# Side-chain changes in a minibinder against a bacterial PRC-barrel protein

The target is a PRC-barrel domain-containing protein from bacteria, and the sequence used may represent a single domain of it.

Target sequence: MQFSKFVVLPLAALAITACESQAEQEADMAEDQMEMQAEQSAAEAGNEEAALGMTEAQLIDADLVDADGNDLGDIEQVRRNAMGTVEGLVVELEGTERYVLVPMNDLVARPETDDDDDMDRDMDVQTTQSAQQLADLPDAEMPAAM

The site is strongly acidic. A helical stretch of the target presents Asp28, Glu31, Asp32, Glu35 and Glu39 alongside Met36 and Gln40. A neighbouring patch includes Ile60 through Asp63 and the strand residues Asp74, Ile75 and Glu76.

Starting binder sequence: SYFERTIRSFRRSFRSILRMIRYIYRRFGVPISERNLRFVMKIRRLLERPRRENLKLISILLAVLRRRVVRELKKAKRAQ

Here is the predicted structure of the unmutated complex.
Amino acid sequence: MQFSKFVVLPLAALAITACESQAEQEADMAEDQMEMQAEQSAAEAGNEEAALGMTEAQLIDADLVDADGNDLGDIEQVRRNAMGTVEGLVVELEGTERYVLVPMNDLVARPETDDDDDMDRDMDVQTTQSAQQLADLPDAEMPAAM
Amino acid sequence: SYFERTIRSFRRSFRSILRMIRYIYRRFGVPISERNLRFVMKIRRLLERPRRENLKLISILLAVLRRRVVRELKKAKRAQ
Repeated sequence: MQFSKFVVLPLAALAITACESQAEQEADMAEDQMEMQAEQSAAEAGNEEAALGMTEAQLIDADLVDADGNDLGDIEQVRRNAMGTVEGLVVELEGTERYVLVPMNDLVARPETDDDDDMDRDMDVQTTQSAQQLADLPDAEMPAAM
Repeated sequence: SYFERTIRSFRRSFRSILRMIRYIYRRFGVPISERNLRFVMKIRRLLERPRRENLKLISILLAVLRRRVVRELKKAKRAQ
């Protein structure tokens, strides 16, 4: 009687993975494409400053944090307007699958405080906005799933 | 040649990423995600029959995968 519960749980996990819906596959592909575009853009920009005294590579590796250093999200892409000016940062909000465009106002670079490295210091980006204010931002536009 | 040296470098980077993925599983019980598995399979296929036209693509795929895996490791450590 009890043995079937243990067997079903592993099989159910495999079945869920194997049965990913078409909509989930398209969302995953759009996210993958955005990440690839961000890495390509960072590589092309090289050591050129993009914003906040940081390179594009530094920005997409950074976390978005509040004034206390709490993690508010992962910076995934530097979004530029048609003129090439940095319009904002695409951030995946902590604990969610939402991507929002965070405008550059009220953002500052800060050293990561929990890093014990003597030579290398990771950088973060600090906002004055709360997690709730970030959650109220509109979703970032995602690339077409192809 | 530049091509051959670059492919050897990509293979070393790929093995390093695979070691991190196995470490995350052994230490924290977090298996590879389906999204990351797709990248692993694509990189492996490209490195089995490397072509000059694919060098930039392999570089980008490795960079994306490494960044994801490093973030997964950081998040796994925080959850402990």

This 80-residue minibinder meets the site with its second and third helices. All structures and effects described here are computed by a predictive model, and none is measured. Each trial applies changes at binder positions to the incumbent, the best design up to that point.

## Trial 1

A63R and R71K alter binder helix 3. Ala63 rests against target Glu39, while Arg71 pairs with target Glu76, lies against Asp74 and hydrogen-bonds to the target backbone at Ile60 and Ile75. The variant gives a large loss in predicted affinity.

Binder Lys71 retains backbone hydrogen bonds but loses the Glu76 and Asp74 contacts, and Arg63 gains no salt bridge. Binder Lys56 also leaves the target. Lysine may lack the reach of arginine's broad guanidinium group, although either change could be responsible.

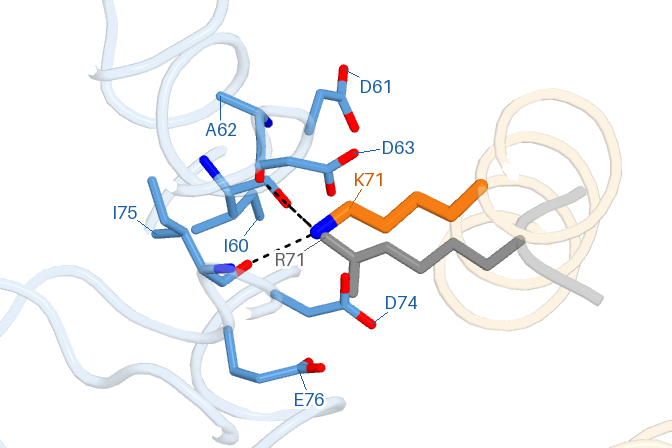
R71K near target Ile60, Asp74, Ile75 and Glu76, with the old side chain gray, the new one orange and target residues blue. Dashes in these pictures mark polar contacts in a single prediction; the text counts only contacts that most of the models share.

## Trial 2

I60Y replaces a side chain that lies on target Met36 and Gln40. R67H replaces one that bridges target Glu39 and Glu76 and touches Ile60 and Asp61. Of the two designs, the better predicted binder is the incumbent, by far.

The model cannot place the variant reliably. Short, mostly neutral histidine probably cannot span the acids, and tyrosine may crowd the target helix.

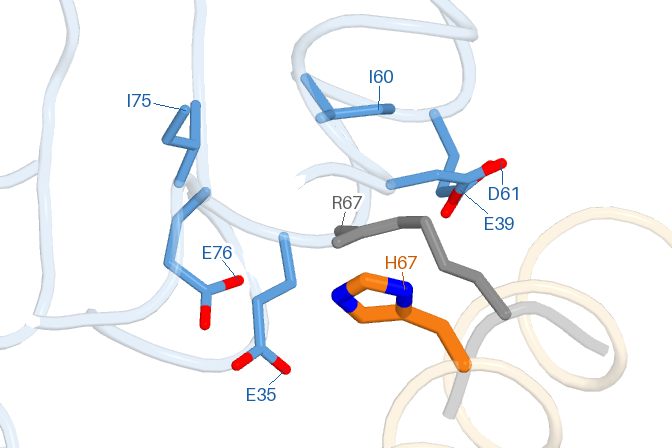
R67H near target Glu39, Ile60, Asp61 and Glu76.

## Trial 3

R38Y removes an arginine paired with target Asp32, and L61A trims a leucine resting on target Met36. Per the model, binding moves sharply downward.

Binder Tyr38 finds no lasting partner, and Ala61 only grazes Met36. The lost charge pair, the reduced nonpolar contact or both could explain the drop.

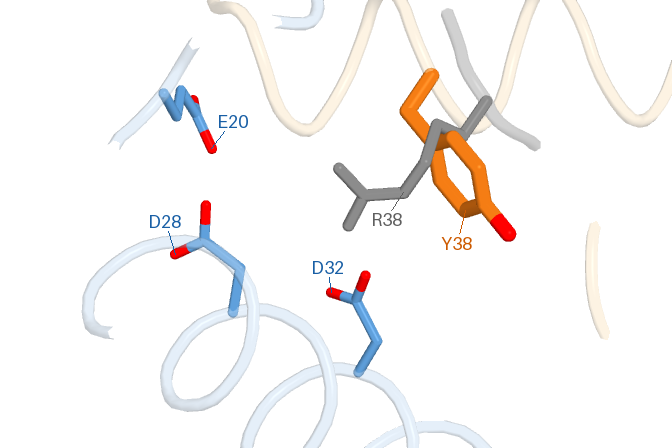
R38Y near target Asp28 and Asp32.

## Trial 4

R35K alters an arginine that touches target Asp28 and pairs with Glu31, Asp32 and Glu35. R71L alters the arginine that holds the target backbone and Glu76. Applied to this binder, they yield a much looser predicted complex.

No dependable binding geometry emerges. Leucine's side chain cannot donate hydrogen bonds, and lysine is probably less able than arginine to engage several carboxylates at once.

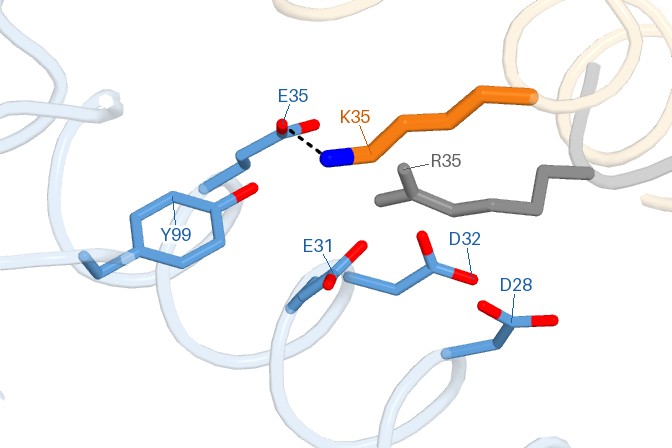
R35K near target Asp28, Glu31, Asp32 and Glu35.

## Trial 5

E34S changes a binder residue with no persistent target contact, while R67A truncates the arginine between target Glu39 and Glu76. What the variant does to predicted binding is reduce it greatly.

Its position on the target is uncertain. Loss of the binder's Arg67 salt bridges is the likelier cause, though it is not tested alone.

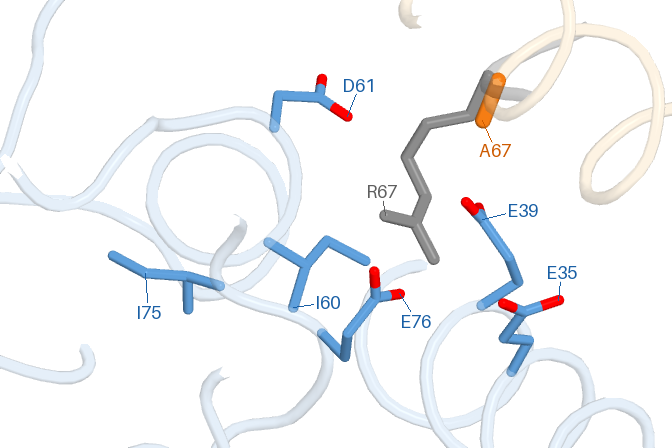
R67A near target Glu39, Asp61 and Glu76.

## Trial 6

R38K shortens the binder's partner for target Asp32, and R71E reverses the charge facing target Glu76. Against the incumbent, the variant is predicted to be far weaker.

The binder docks differently, with Lys38 pairing with target Asp74 and Glu71 lying near the like-charged target Asp120. Repulsion from the acidic strand plausibly disfavors the original arrangement.

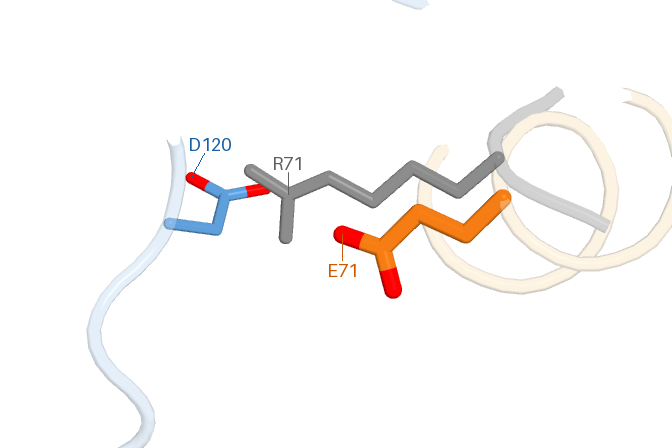
R71E near target Asp120, with the old binder laid onto the new pose.

## Trial 7

This trial combines E34F, R68D and K75Q. Binder Glu34 has no regular partner, Arg68 pairs with target Asp32 and Glu35, and Lys75 pairs with target Asp74. The result is a large loss in predicted affinity.

The model settles on no clear pose. An aspartate facing the target's acidic helix is probably repelled, and glutamine cannot replace lysine's salt bridge.

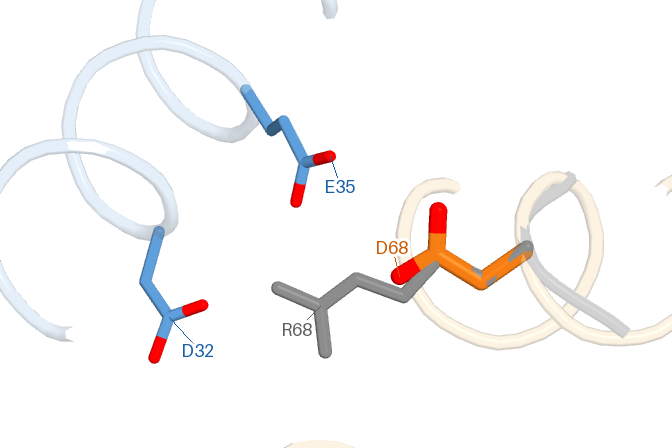
R68D near target Asp32 and Glu35, with the variant laid onto the earlier design's pose.

## Trial 8

A63G removes the methyl group touching target Glu39. R78K replaces an arginine paired with target Asp63 and Asp71. Of the two designs, the better predicted binder is the variant, which becomes the incumbent with both changes.

Binder Gly63 hardly reaches Glu39, and Lys78 holds no steady contact. However, binder Ile60 now meets target Glu39, and binder Arg66 pairs with target Asp61. Glycine may let the helix settle more favorably, but the gain cannot be assigned to either change.

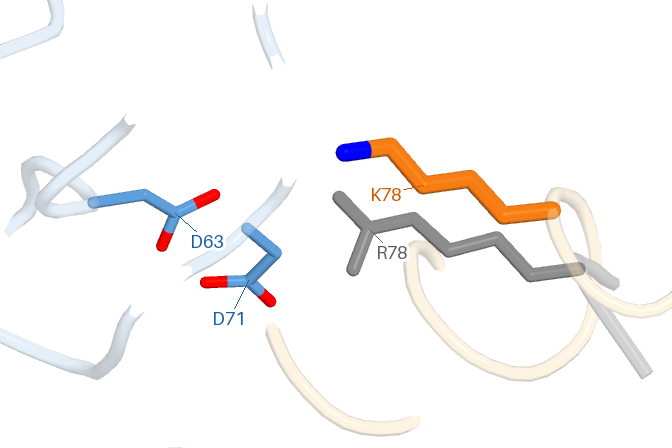
R78K near target Asp63 and Asp71.

## Trial 9

F39Y, R71G and K74R come together. Binder Phe39 lies on target Asp32 and Met36, Arg71 binds Glu76 and the target backbone, now including Ala62, and Lys74 pairs with target Glu112. Per the model, binding moves steeply downward.

The complex is poorly defined. Glycine removes all the side-chain interactions of binder Arg71, which probably matters more than the two conservative changes.

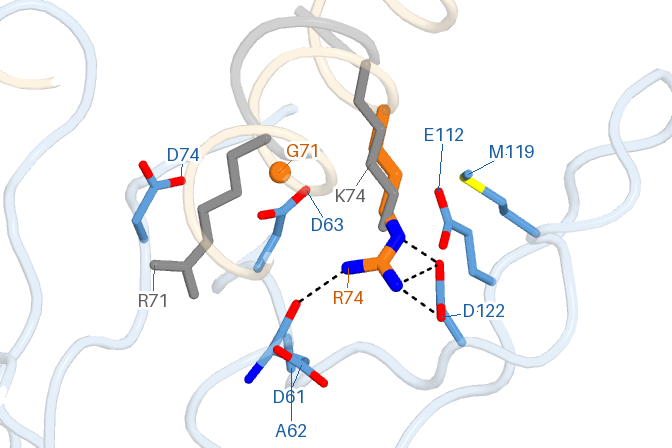
K74R and R71G near target Ala62, Asp63, Asp74 and Glu112.

## Trial 10

E34N neutralizes a binder glutamate that now sits near target Glu20. V64I enlarges a valine nestled against target Glu35, Met36 and Glu39. Applied together, they yield a much looser predicted binder.

Binder Asn34 only brushes Glu20, and Ile64 keeps the valine's partners, so the contacts do not explain the loss. One possibility is that the extra carbon at position 64 fits poorly.

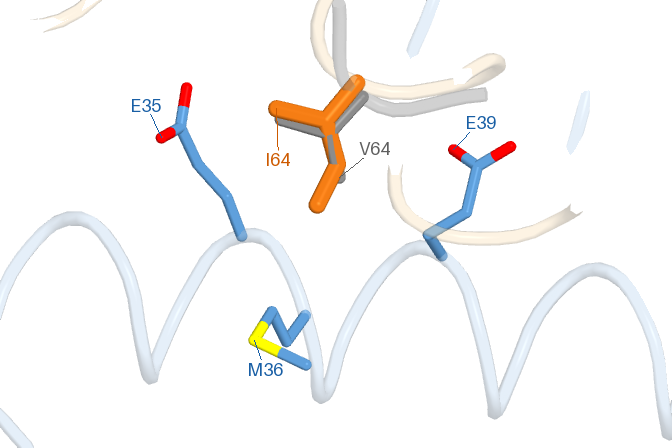
V64I near target Glu35, Met36 and Glu39.

## Trial 11

The changes are F39Y, R67Q and V70M. Binder Phe39 covers target Asp32 and Met36, Arg67 now pairs with target Glu39 and Asp61, and Val70 makes no stable contact. What the variant does to predicted binding is reduce it severely.

No trustworthy pose results. Glutamine can form hydrogen bonds but lacks the charge that binder position 67 appears to need. The hydroxyl added at position 39 may also contribute.

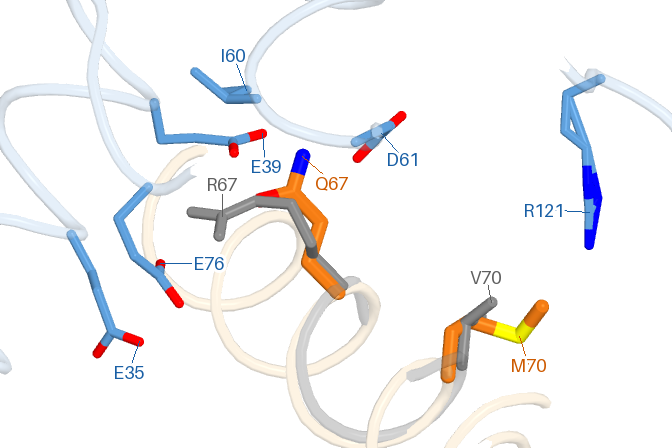
R67Q and V70M near target Glu39, Asp61 and Glu76, with the variant laid onto the earlier design's pose.

## Trial 12

R35Y, F39I and I60L all face the target's helical stretch. Binder Arg35 engages its acidic cluster, Phe39 touches Asp32 and Met36, and binder Ile60 touches Met36, Glu39 and Gln40. Against the incumbent, predicted binding is far weaker.

The model finds no convincing placement. Tyrosine cannot make the arginine's salt bridges, and the other changes may spoil the fit around target Met36.

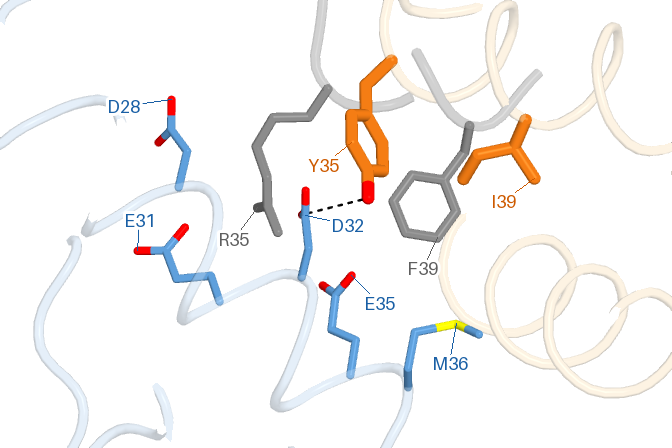
R35Y and F39I near target Glu31, Asp32, Glu35 and Met36.

## Trial 13

F39L and L61F exchange aromatic and aliphatic side chains that both touch target Met36. R71Y replaces the arginine holding the target backbone and Glu76. The variant shows a large loss in predicted affinity.

Its docking is unresolved. A neutral ring probably cannot reproduce the polar network of binder Arg71, and the exchange beside Met36 may add to the cost.

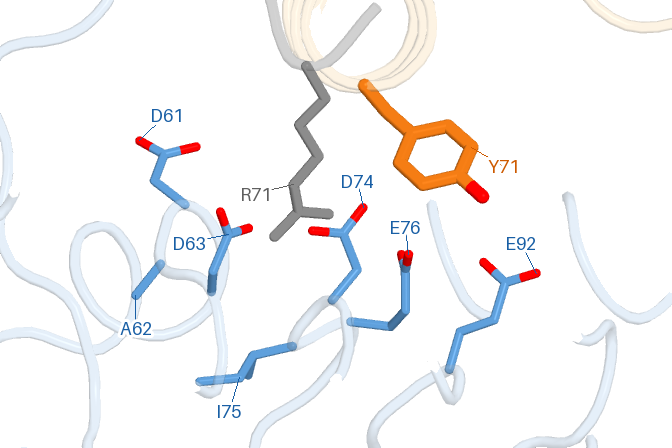
R71Y near target Ala62, Asp74, Ile75 and Glu76.

## Trial 14

L61S replaces a leucine on target Met36, and G63A restores alanine where glycine just reaches target Glu39. Of the two designs, neither is the better predicted binder, so the incumbent stays.

Binder Ser61 still touches Met36, and Ala63 rests on Glu39. Binder Lys78 picks up target Asp114, while Arg66 releases target Asp61. Position 61 apparently needs no large hydrophobe, which points toward R38Y as the more probable liability in trial 3.

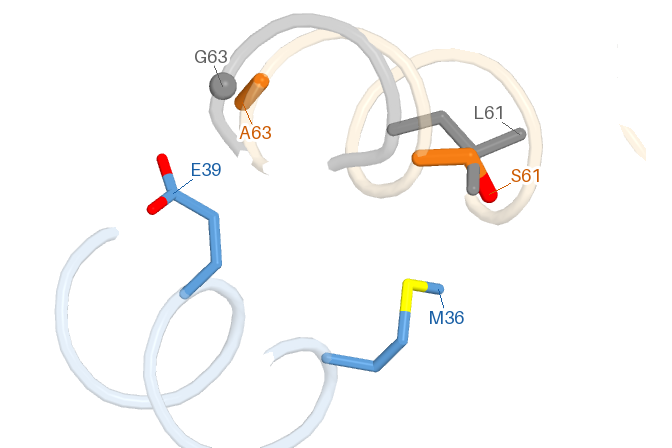
L61S and G63A near target Met36 and Glu39.

## Trial 15

This trial introduces R67M, R68K and K78L. Binder Arg67 pairs with target Glu39 and Asp61, Arg68 pairs with target Asp32 and Glu35, and Lys78 has no consistent partner. Per the model, binding moves far downward.

The variant has no well-defined pose. Methionine offers length without charge, and lysine offers charge with fewer hydrogen-bond donors, so both may be poor substitutes for arginine here.

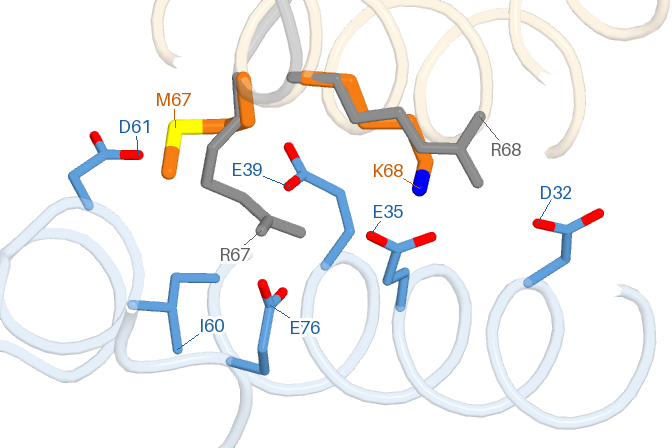
R67M and R68K near target Asp32, Glu35, Glu39 and Asp61, with the variant laid onto the earlier design's pose.

## Trial 16

K56Q neutralizes a lysine lying against target Gln40, and G63A adds back the methyl group facing target Glu39. Applied to this binder, they yield a looser predicted complex.

Binder Gln56 scarcely meets Gln40, and Ala63 contacts Glu39. Binder Arg66 loses target Asp61, while Arg67 gains a hydrogen bond to the backbone of target Ile60. These small shifts do not clearly explain the decline.

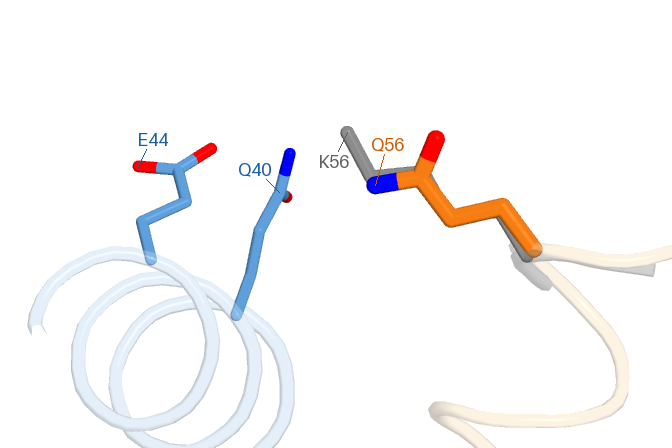
K56Q near target Gln40 and Glu44.

## Trial 17

R15E, K56Q and V70S are combined. Binder Arg15, in helix 1, and Val70 have no lasting target contact, whereas Lys56 touches target Gln40. What the variant does to predicted binding is improve it, and all three changes pass into the new incumbent.

Binder Glu15 and Ser70 stay clear of the target, Gln56 only skims Gln40, and Arg66 loses target Asp61, so the contacts do not account for the gain. Because K56Q also occurs in trial 16, its accompanying changes probably decide the direction.

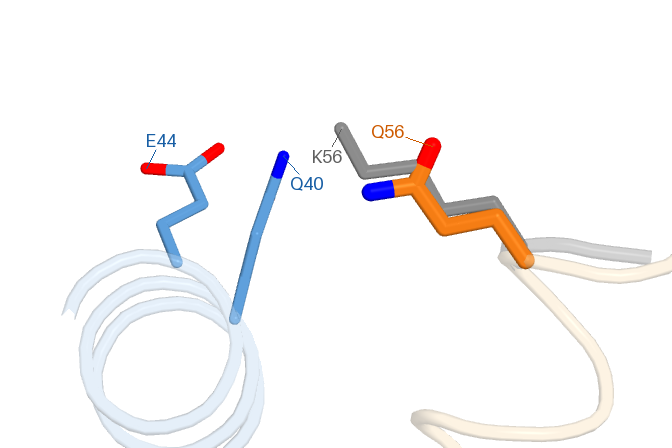
K56Q beside target Gln40 and Glu44.

## Trial 18

The changes are L18I, F39L and K78R. Binder Leu18 does not engage the target, Phe39 lies on target Asp32 and Met36, and Lys78 now pairs with target Asp114. Against the incumbent, predicted binding is weaker.

The pose shifts. Binder Arg78 pairs with target Asp63, Asp71 and Asp114, and Arg66 regains Asp61. However, Leu39 loses steady contact, Arg38 releases target Asp32, and Arg71 loses the target's Ala62 backbone. Extra peripheral salt bridges apparently do not offset a loosened centre.

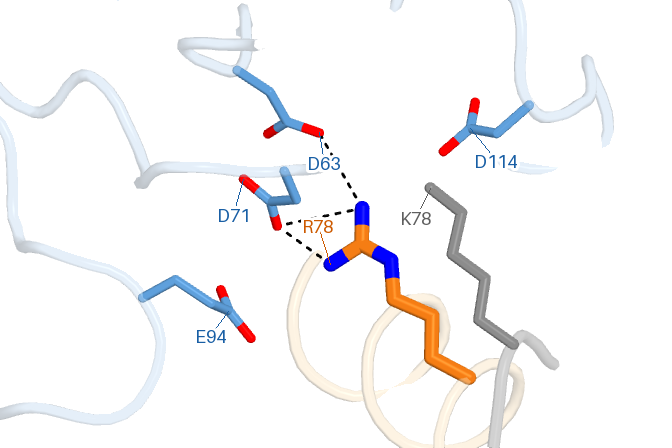
K78R near target Asp63, Asp71 and Asp114.

## Trial 19

R8K and Y25E alter helix 1 residues with no regular target contact, and L61S replaces the leucine on target Met36. The variant gives approximate parity in predicted affinity, and the incumbent is retained.

Binder Ser61 keeps the Met36 contact, and Lys8 and Glu25 remain uninvolved. Binder Arg38 switches from target Asp32 to Asp28, while Arg67 and Arg71 lose contacts with target Asp61 and Ala62, respectively. The result again suggests that position 61 tolerates serine.

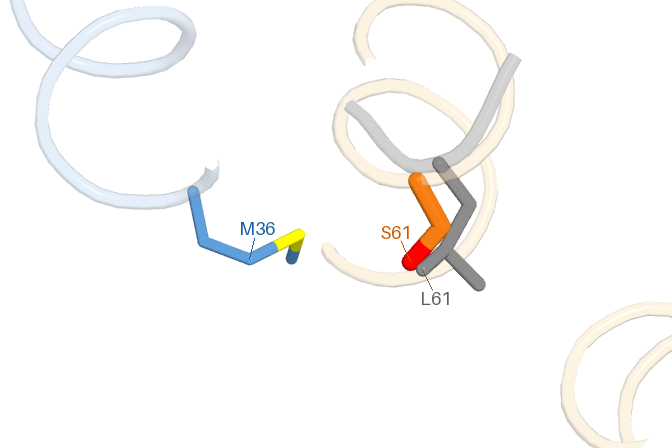
L61S near target Met36.

## Final design

The best design overall comes from trial 17 and carries R15E, K56Q, A63G, V70S and R78K. It is predicted to bind better than the starting design, with a confidently modelled interface.

Final binder sequence: SYFERTIRSFRRSFESILRMIRYIYRRFGVPISERNLRFVMKIRRLLERPRRENLQLISILLGVLRRRVSRELKKAKKAQ

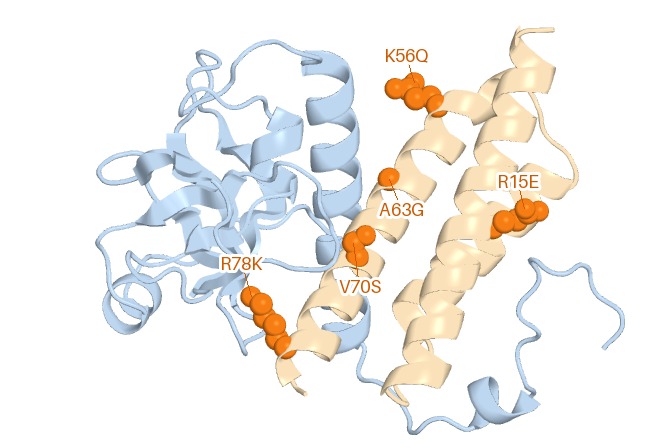
The final complex, with the target pale blue, the binder pale orange and side chains that differ from the start as orange spheres.

## What the target wants from a binder

The predictions favor arginines set against the target's acids. Binder Arg35, Arg38 and Arg68 engage the cluster of target Glu31, Asp32 and Glu35. Binder Arg67 pairs with target Glu39, and Arg71 binds Glu76 and the target backbone at Ile60, Ala62 and Ile75. Every variant replacing one of these arginines, even with lysine, is predicted to bind far worse, although each also carries other changes. Binder Lys74, Lys75 and Lys78 add salt bridges at the edge.

Around target Met36, the predictions favor keeping binder Phe39, Ile60 and Val64, while position 61 accepts leucine or serine. Position 63 appears best kept small, and positions 56 and 70 can be neutral and polar. They disfavor neutral or acidic replacements for the central arginines, reshaping the side chains at positions 39, 60 and 64, and trading central packing for peripheral salt bridges.